Mutating a minibinder against a Popillia japonica peptidase A2 domain protein

The target was a peptidase A2 domain-containing protein from Popillia japonica, or possibly one domain of it: MFGGMPRGRSPPVGAALNTIEATETPAIKLLVHECINLALIDTGASRTLVRSKWITGPTTSIPAMQLRLAAGNQTIRTDQQGTLDARTTTGVHFQCPAIPVEDLQADIILGVSWLIEQQDVIDLTRGCIHIGREQRQTIHFCR

The starting binder was a helical miniprotein of 79 residues: MSDESDDEEFEQLEFLLKAFKRNLELHNENPEEAEKFIKALEALLEAIKKTKDKKERRKLIRKFRSLMSEAFDRFFDSQ

This is the structural model for those sequences.
Amino acid sequence: MFGGMPRGRSPPVGAALNTIEATETPAIKLLVHECINLALIDTGASRTLVRSKWITGPTTSIPAMQLRLAAGNQTIRTDQQGTLDARTTTGVHFQCPAIPVEDLQADIILGVSWLIEQQDVIDLTRGCIHIGREQRQTIHFCR
Amino acid sequence: MSDESDDEEFEQLEFLLKAFKRNLELHNENPEEAEKFIKALEALLEAIKKTKDKKERRKLIRKFRSLMSEAFDRFFDSQ
Repeated sequence: MFGGMPRGRSPPVGAALNTIEATETPAIKLLVHECINLALIDTGASRTLVRSKWITGPTTSIPAMQLRLAAGNQTIRTDQQGTLDARTTTGVHFQCPAIPVEDLQADIILGVSWLIEQQDVIDLTRGCIHIGREQRQTIHFCR
Repeated sequence: MSDESDDEEFEQLEFLLKAFKRNLELHNENPEEAEKFIKALEALLEAIKKTKDKKERRKLIRKFRSLMSEAFDRFFDSQ
């Protein structure tokens, strides 16, 4: 951890002792078919990815593509797309295109296309995301 | 009774509580504290069902949504 103690600047005081853990990828819980899913919010992912077991509707073929995820520094190749049907723990229901992946580090990775479509606002200072077009709800990140 | 939008919203709240109970069965965490949350959430659902004043009903719904999210956060660890 370089830069924690630069010359001429006071070291972070006690409030910073937990900062390392606060830099982890933001995560929220979602419900898919009544089941709790861990969803990472990854602004480095262009598309939403989901463990294949959580896609229950039809999938369609898409042009082959390669997706890079900031979380875990992972590259995914796919030619299939399904639909993620999920709810937040406050009850906001949404459906979005999602890439089924067998070996994903979390149940769901929510990418930039989802953030734009839902018009979400990420509040890193308060550790939350504001979700929902009609009834906007605040969801705090998991600890 | 109610317009379809209100019925649909109430069904969403019922779904959340049902999902919470089902996940407790699967994860078996601290059942006594979970029961306190369940009782509070059930009381809120009954109050929402009975309340005719739209402003008060919206207030109760916001409280239910917040408490429901808190319950999911408290009783289930990240996988």

The site spanned strands and loops of the target, including the hydrophobic L31 and I36, the charged K29, E34 and R87, a loop carrying T89 and T90, and the stretch from Q135 onward. The binder faced it with its first and third helices. All structures and outcomes here were computed rather than measured, with binding judged from the predicted interfaces. Each mutant was made from the current lead, initially the starting binder, and compared with it.

The first mutation, R65→Y in the binder's third helix, ranked far lower. Arginine had rested against the target's T90 and hydrogen bonded to its backbone and to Q135. The mutant could not be placed confidently on the target, so it is only an inference that a rigid ring was a poor substitute for a long, flexible hydrogen bond donor.

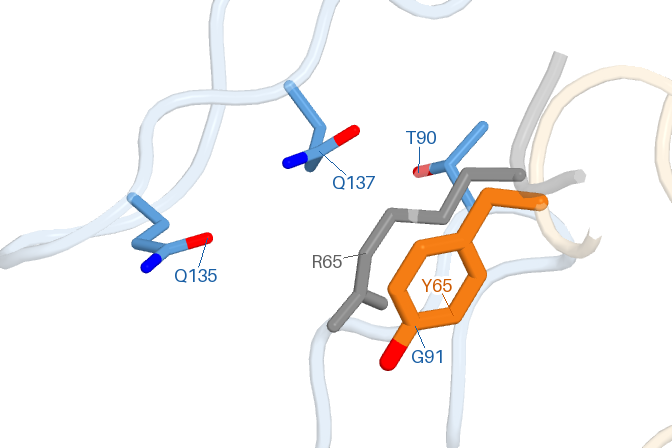
R65→Y near target T90, Q135 and Q137, with the old side chain in gray, the new one in orange and target residues in blue. Throughout, dashed lines are the polar contacts of just the one model drawn; only those that persist from model to model count as bonds in the text.

K18→I, in the first helix, came out far behind in the prediction. Lysine had formed a salt bridge with the target's E34, which isoleucine only grazed. A new salt bridge from binder D73 to target K29 did not compensate, suggesting that a positive charge at position 18 mattered.

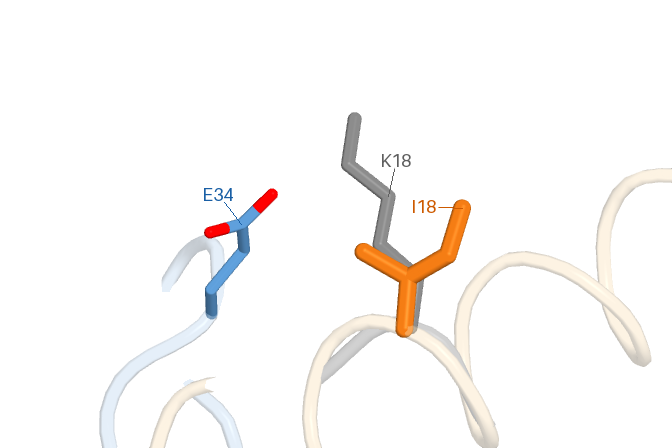
K18→I beside target E34.

With F72→W in the third helix, the design was expected to be a much weaker binder. Phenylalanine had nestled against the target's L31, I36 and T89. Tryptophan kept those neighbors and added a hydrogen bond to the T89 backbone, but the binder's backbone bond to target K29 disappeared, and binder S69 and R65 lost contacts with the threonine loop. The larger ring probably disturbed the fit around it.

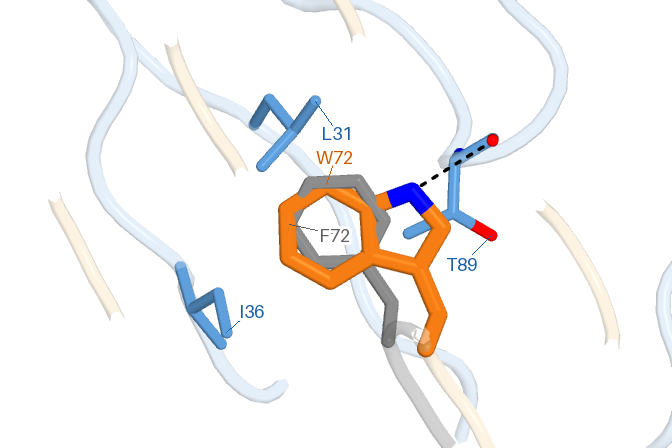
F72→W among target L31, I36 and T89.

R58→Y, earlier in the same helix, ranked about the same and was not kept. Both side chains merely brushed the target's Q135. Binder R22 lost its salt bridge to target E34, apparently at little cost.

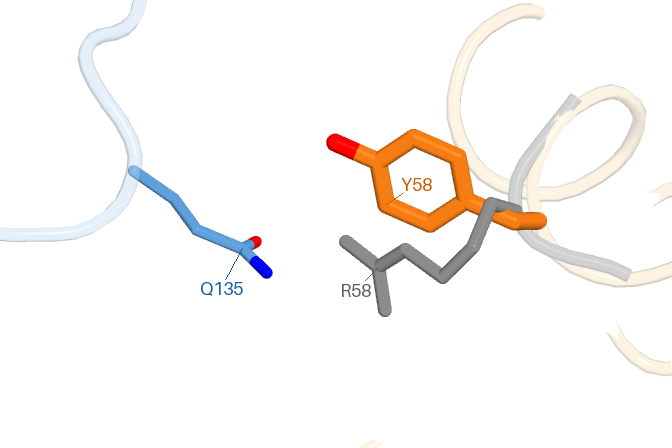
R58→Y beside target Q135.

A19→R in the first helix ranked far lower. Alanine had sat against the target's L31 and E34, and no reliable binding arrangement emerged with arginine. The space was probably too tight for a long side chain, even with an opposite charge nearby.

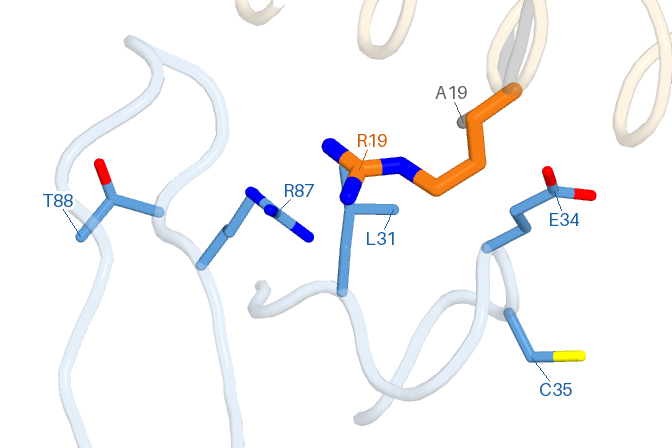
A19→R, overlaid on the earlier design's pose, near target L31, E34 and R87.

The pair F15→M and M68→Q fell far behind in the prediction. In the first helix, F15 had leaned on the target's E34 and R87, while M68 in the third hardly reached target T89. The mutant's placement was uncertain, and neither mutation could be singled out as the cause.

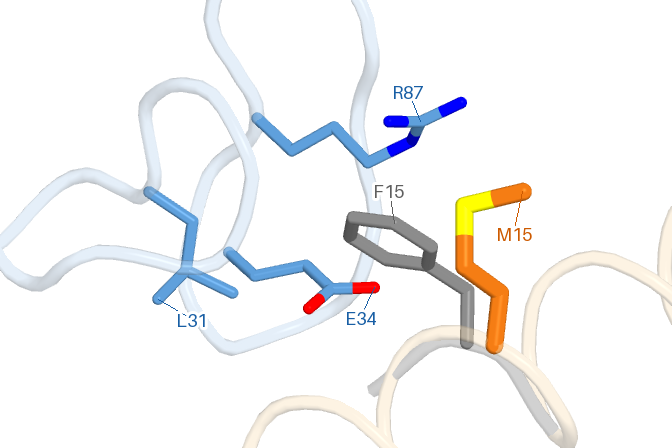
F15→M, overlaid on the earlier design's pose, near target L31, E34 and R87.

Combining F15→L with R65→Q gave what was expected to be a weaker binder. Leucine made no consistent contact with the target. Glutamine still lay against target T90, but hydrogen bonded to Q137 in place of Q135 and the T90 backbone. Binder N23 also lost its bond to the backbone of target I36, so the shorter side chains may have loosened both helices.

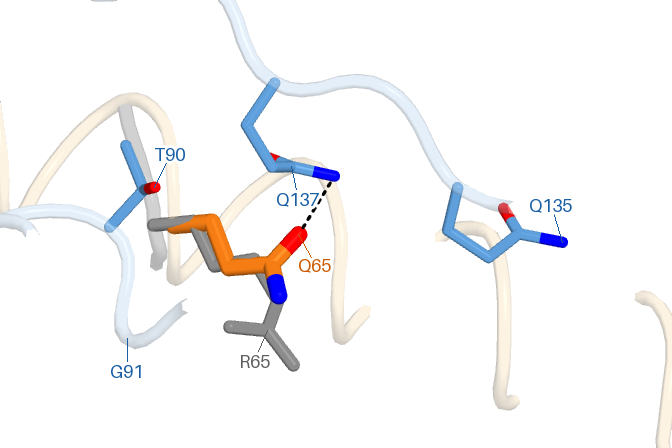
R65→Q near target T90, Q135 and Q137.

F15→L with K18→R came out about level, and the current lead stayed. Leucine only skimmed the target's E34 and R87, while arginine preserved the salt bridge to E34. This suggested that either positive residue could serve at position 18, and that the ring at 15 was dispensable, at least in this pairing.

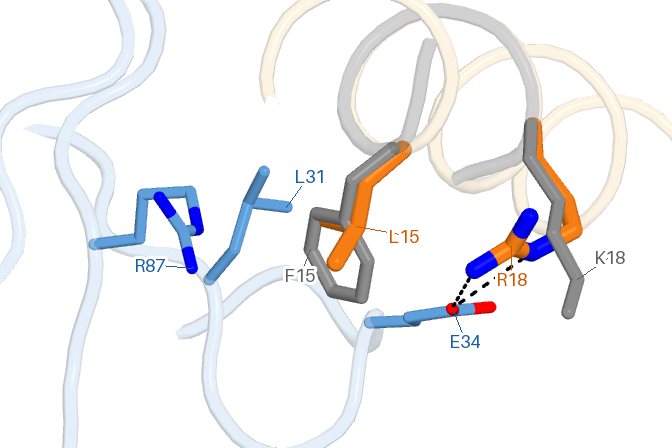
F15→L and K18→R near target L31, E34 and R87.

The mutant carrying N23→Y and D73→E ranked far lower. N23, in the first helix, had hydrogen bonded to the backbone of the target's E34 and I36, and D73, in the third, had made a backbone hydrogen bond with target K29. No dependable pose was found. Asparagine's compact amide can both donate and accept hydrogen bonds, making its loss a plausible cause, though it was not tested alone.

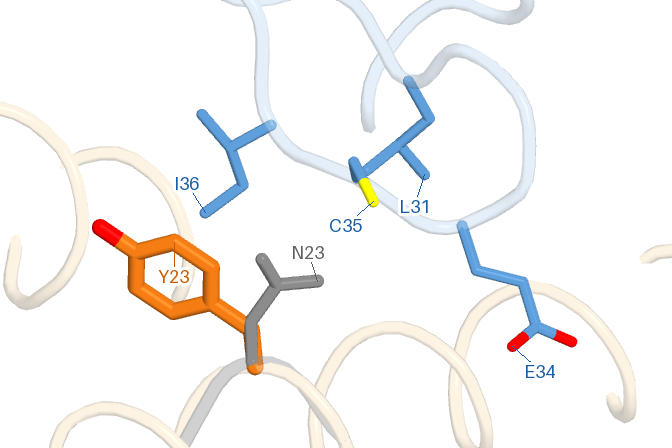
N23→Y, overlaid on the earlier design's pose, near target E34, C35 and I36.

F72→M was expected to make a much weaker binder. Methionine touched the same target residues, L31, I36 and T89, although the backbone bond to target K29 was lost and binder S69 eased away from T89. A flexible chain may have filled this patch less well than a flat ring.

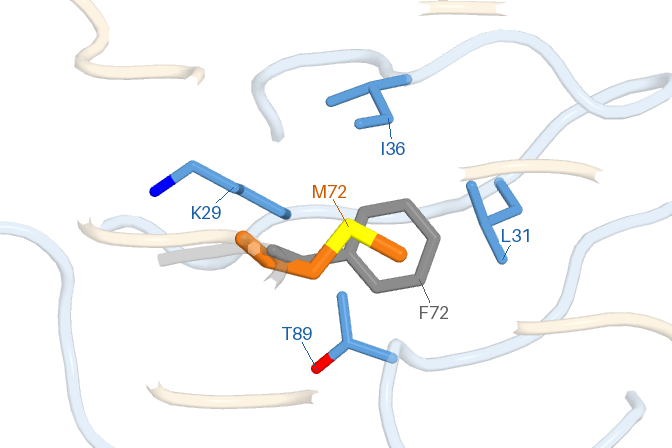
F72→M among target K29, L31, I36 and T89.

E9→Q together with R65→Q came out behind in the prediction. Position 9, in the first helix, scarcely met the target's Q135 before or after. Glutamine at 65 kept the bond to the target's T90 backbone this time but lacked the one to Q135, hinting that arginine offered more than that backbone bond.

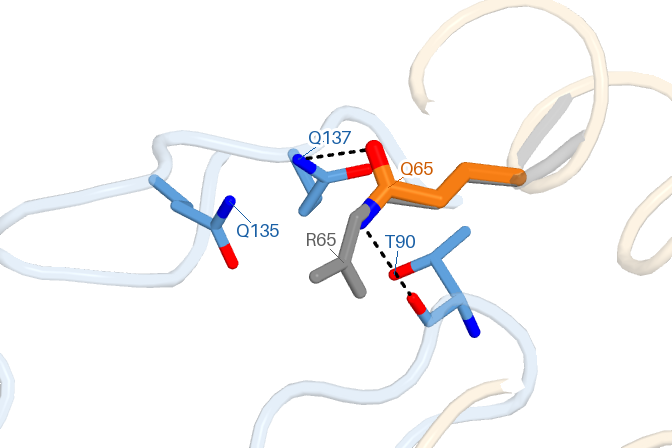
R65→Q near target T90, Q135 and Q137, with the old binder overlaid on the new pose.

Q12→E and R22→Y, both in the first helix, ranked higher. Glutamine had hardly touched the target's G91, whereas glutamate formed a salt bridge with target R87. Tyrosine gave up arginine's salt bridge to target E34 but lay across both E34 and C35. Elsewhere, binder F15 reached target H33, and salt bridges from binder D73 and D77 to target K29 appeared as the backbone bonds from F72 and F76 were lost. New charge pairing and broader packing may both have helped. Both mutations were carried forward in what was now the current lead.

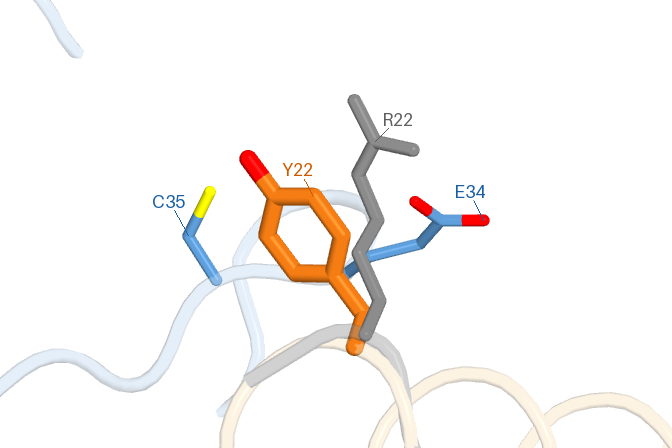
R22→Y beside target E34 and C35.

Against this lead, E9→S with F72→I ranked far lower. Serine lost an already faint contact with the target's Q135. Isoleucine kept target T89 but no longer reached L31 or I36, and that lost hydrophobic packing seemed the likelier cause.

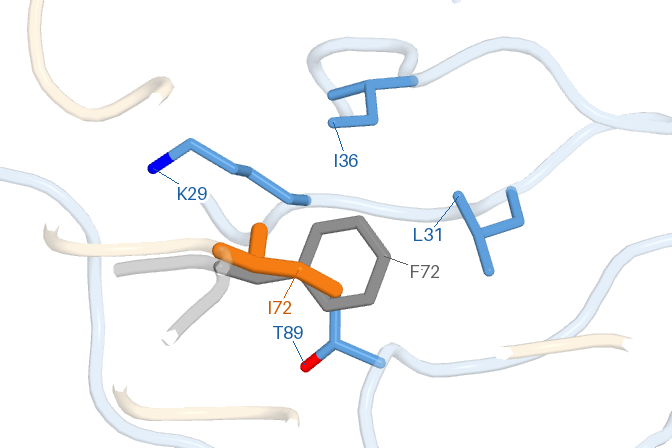
F72→I among target K29, L31, I36 and T89.

E9→Q and S69→K together came out far behind in the prediction. Glutamine gained a hydrogen bond to the target's Q135. In the third helix, lysine traded serine's bond to target T89 for packing against T90 and I139 and a bond to H140. These contacts did not explain the drop, though partly burying a positive charge may have been costly.

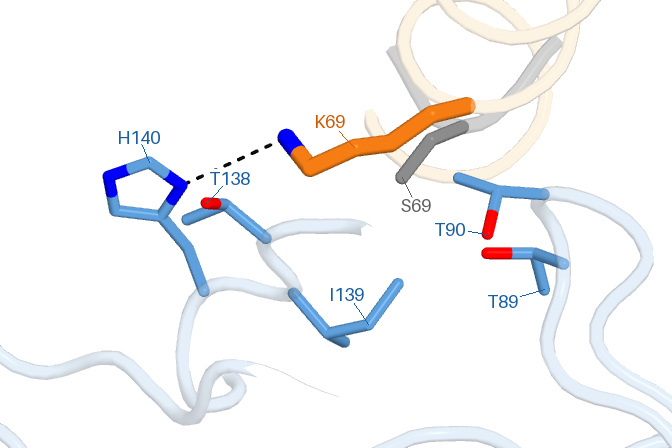
S69→K near target T89, T90, I139 and H140.

A much weaker binder was expected from E12→N with F72→L. The pair removed both the charge that had engaged the target's R87 and the ring that had covered its L31, I36 and T89. The resulting complex was too uncertain to show which loss mattered more.

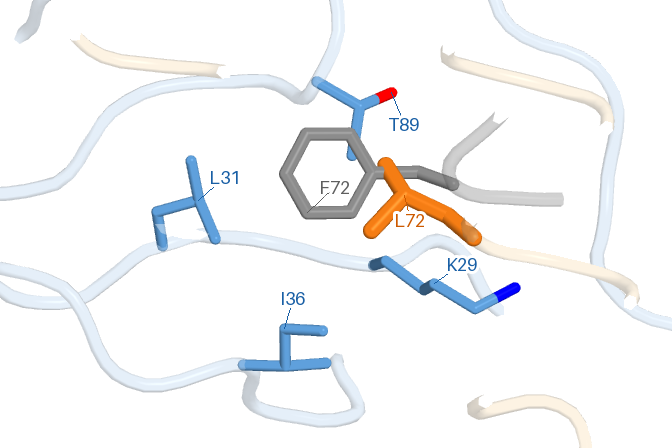
F72→L among target K29, L31, I36 and T89.

E12→Q with R65→K ranked far lower. Glutamine lost the salt bridge to the target's R87, lysine lost the bond to its T90 backbone, and binder S69 no longer bonded to target T89. Positive charge alone may not have been enough at 65, although the change at 12 clouded that reading.

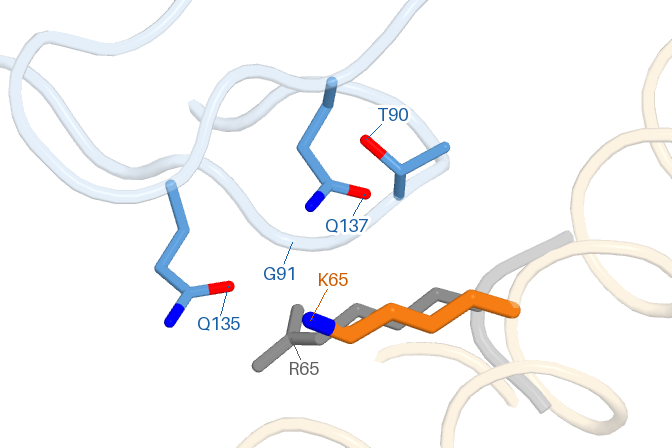
R65→K near target T90, Q135 and Q137.

K18→E and F72→D put the design far behind in the prediction, with no trustworthy pose. One mutation set a negative charge where lysine had paired with the target's E34, and the other put one where the ring had met its hydrophobic L31 and I36. Both repulsion and the cost of burying a charge were plausible reasons.

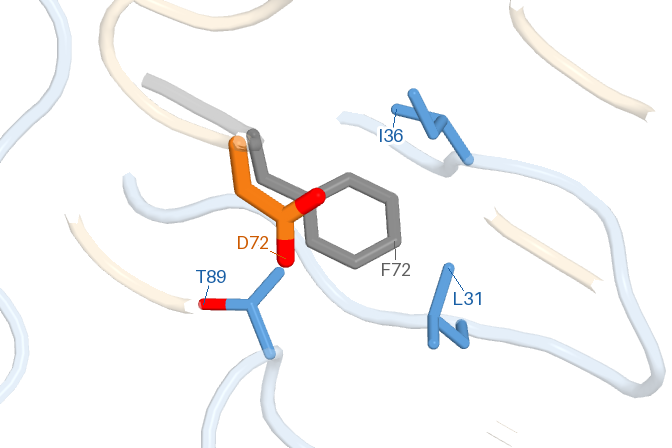
F72→D, overlaid on the earlier design's pose, near target L31, I36 and T89.

The E12→K and F76→M mutant was expected to be a far weaker binder. Lysine reversed the charge facing the target's R87, and methionine replaced a third-helix ring that had rested on target I36. Either could have unsettled the interface, but the binder's position was too doubtful to tell.

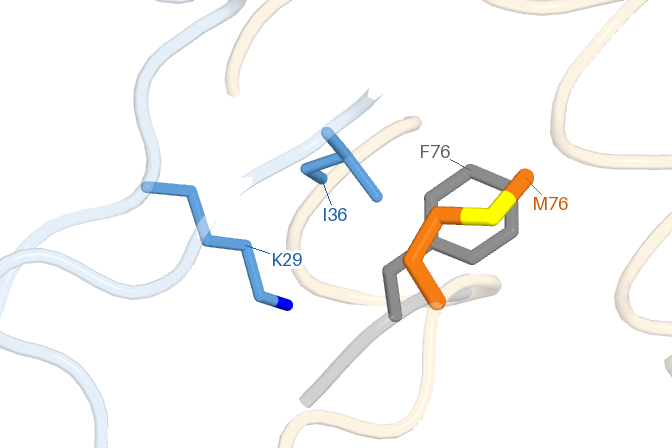
F76→M near target K29 and I36.

S69→Q came out ahead in the prediction and became the current lead. Where serine had hydrogen bonded to the target's T89, glutamine reached across to lie against T90, I139 and H140 and bond to the backbone of T138 and H140. Lysine had entered the same area, so length alone was probably not the reason. A neutral amide seemed better suited to pairing with that backbone.

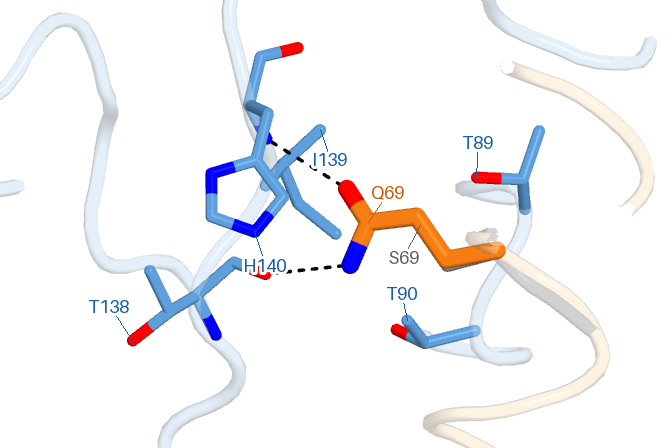
S69→Q near target T89, T90, T138, I139 and H140.

The best design overall carried Q12→E, R22→Y and S69→Q. It ranked far higher than the starting binder, and its interface was predicted with confidence.

Its sequence was: MSDESDDEEFEELEFLLKAFKYNLELHNENPEEAEKFIKALEALLEAIKKTKDKKERRKLIRKFRSLMQEAFDRFFDSQ

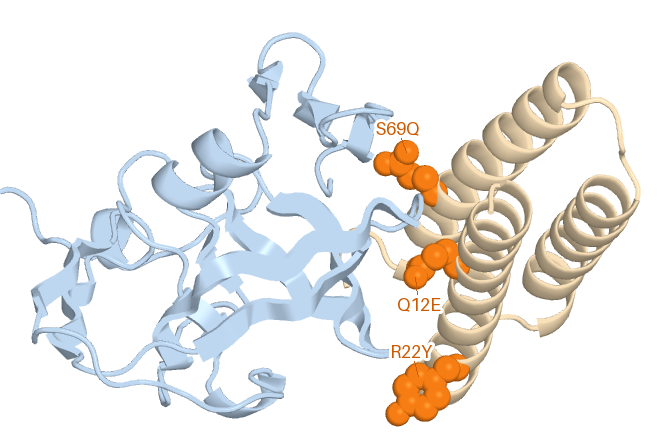
The final complex, with the target in pale blue, the binder in pale orange and the side chains that differ from the start as orange spheres.

Against this target, the predictions favored a closely fitted hydrophobic center. Binder position 72 called for phenylalanine over the target's L31, I36 and T89: tryptophan and methionine each ranked far lower alone, as did isoleucine, leucine and aspartate in double mutants. Beside it, the favored design kept a small alanine at 19 and a phenylalanine at 76.

Around that center, the predictions favored side chains that hydrogen bonded to the target's backbone, namely asparagine at 23, arginine at 65 and glutamine at 69, the only gain traced to a single mutation. They also favored matched charges, with lysine or arginine at 18 facing target E34, aspartates at 73 and 77 facing target K29, and glutamate at 12 facing target R87, which arrived together with tyrosine at 22 over target E34 and C35. The changes to avoid were bulk at 19, loss of the positive charge at 18 and replacement of R65 or F72. On the less certain evidence of double mutants, a large ring at 23 and lysine at 12 or 69 were also disfavored.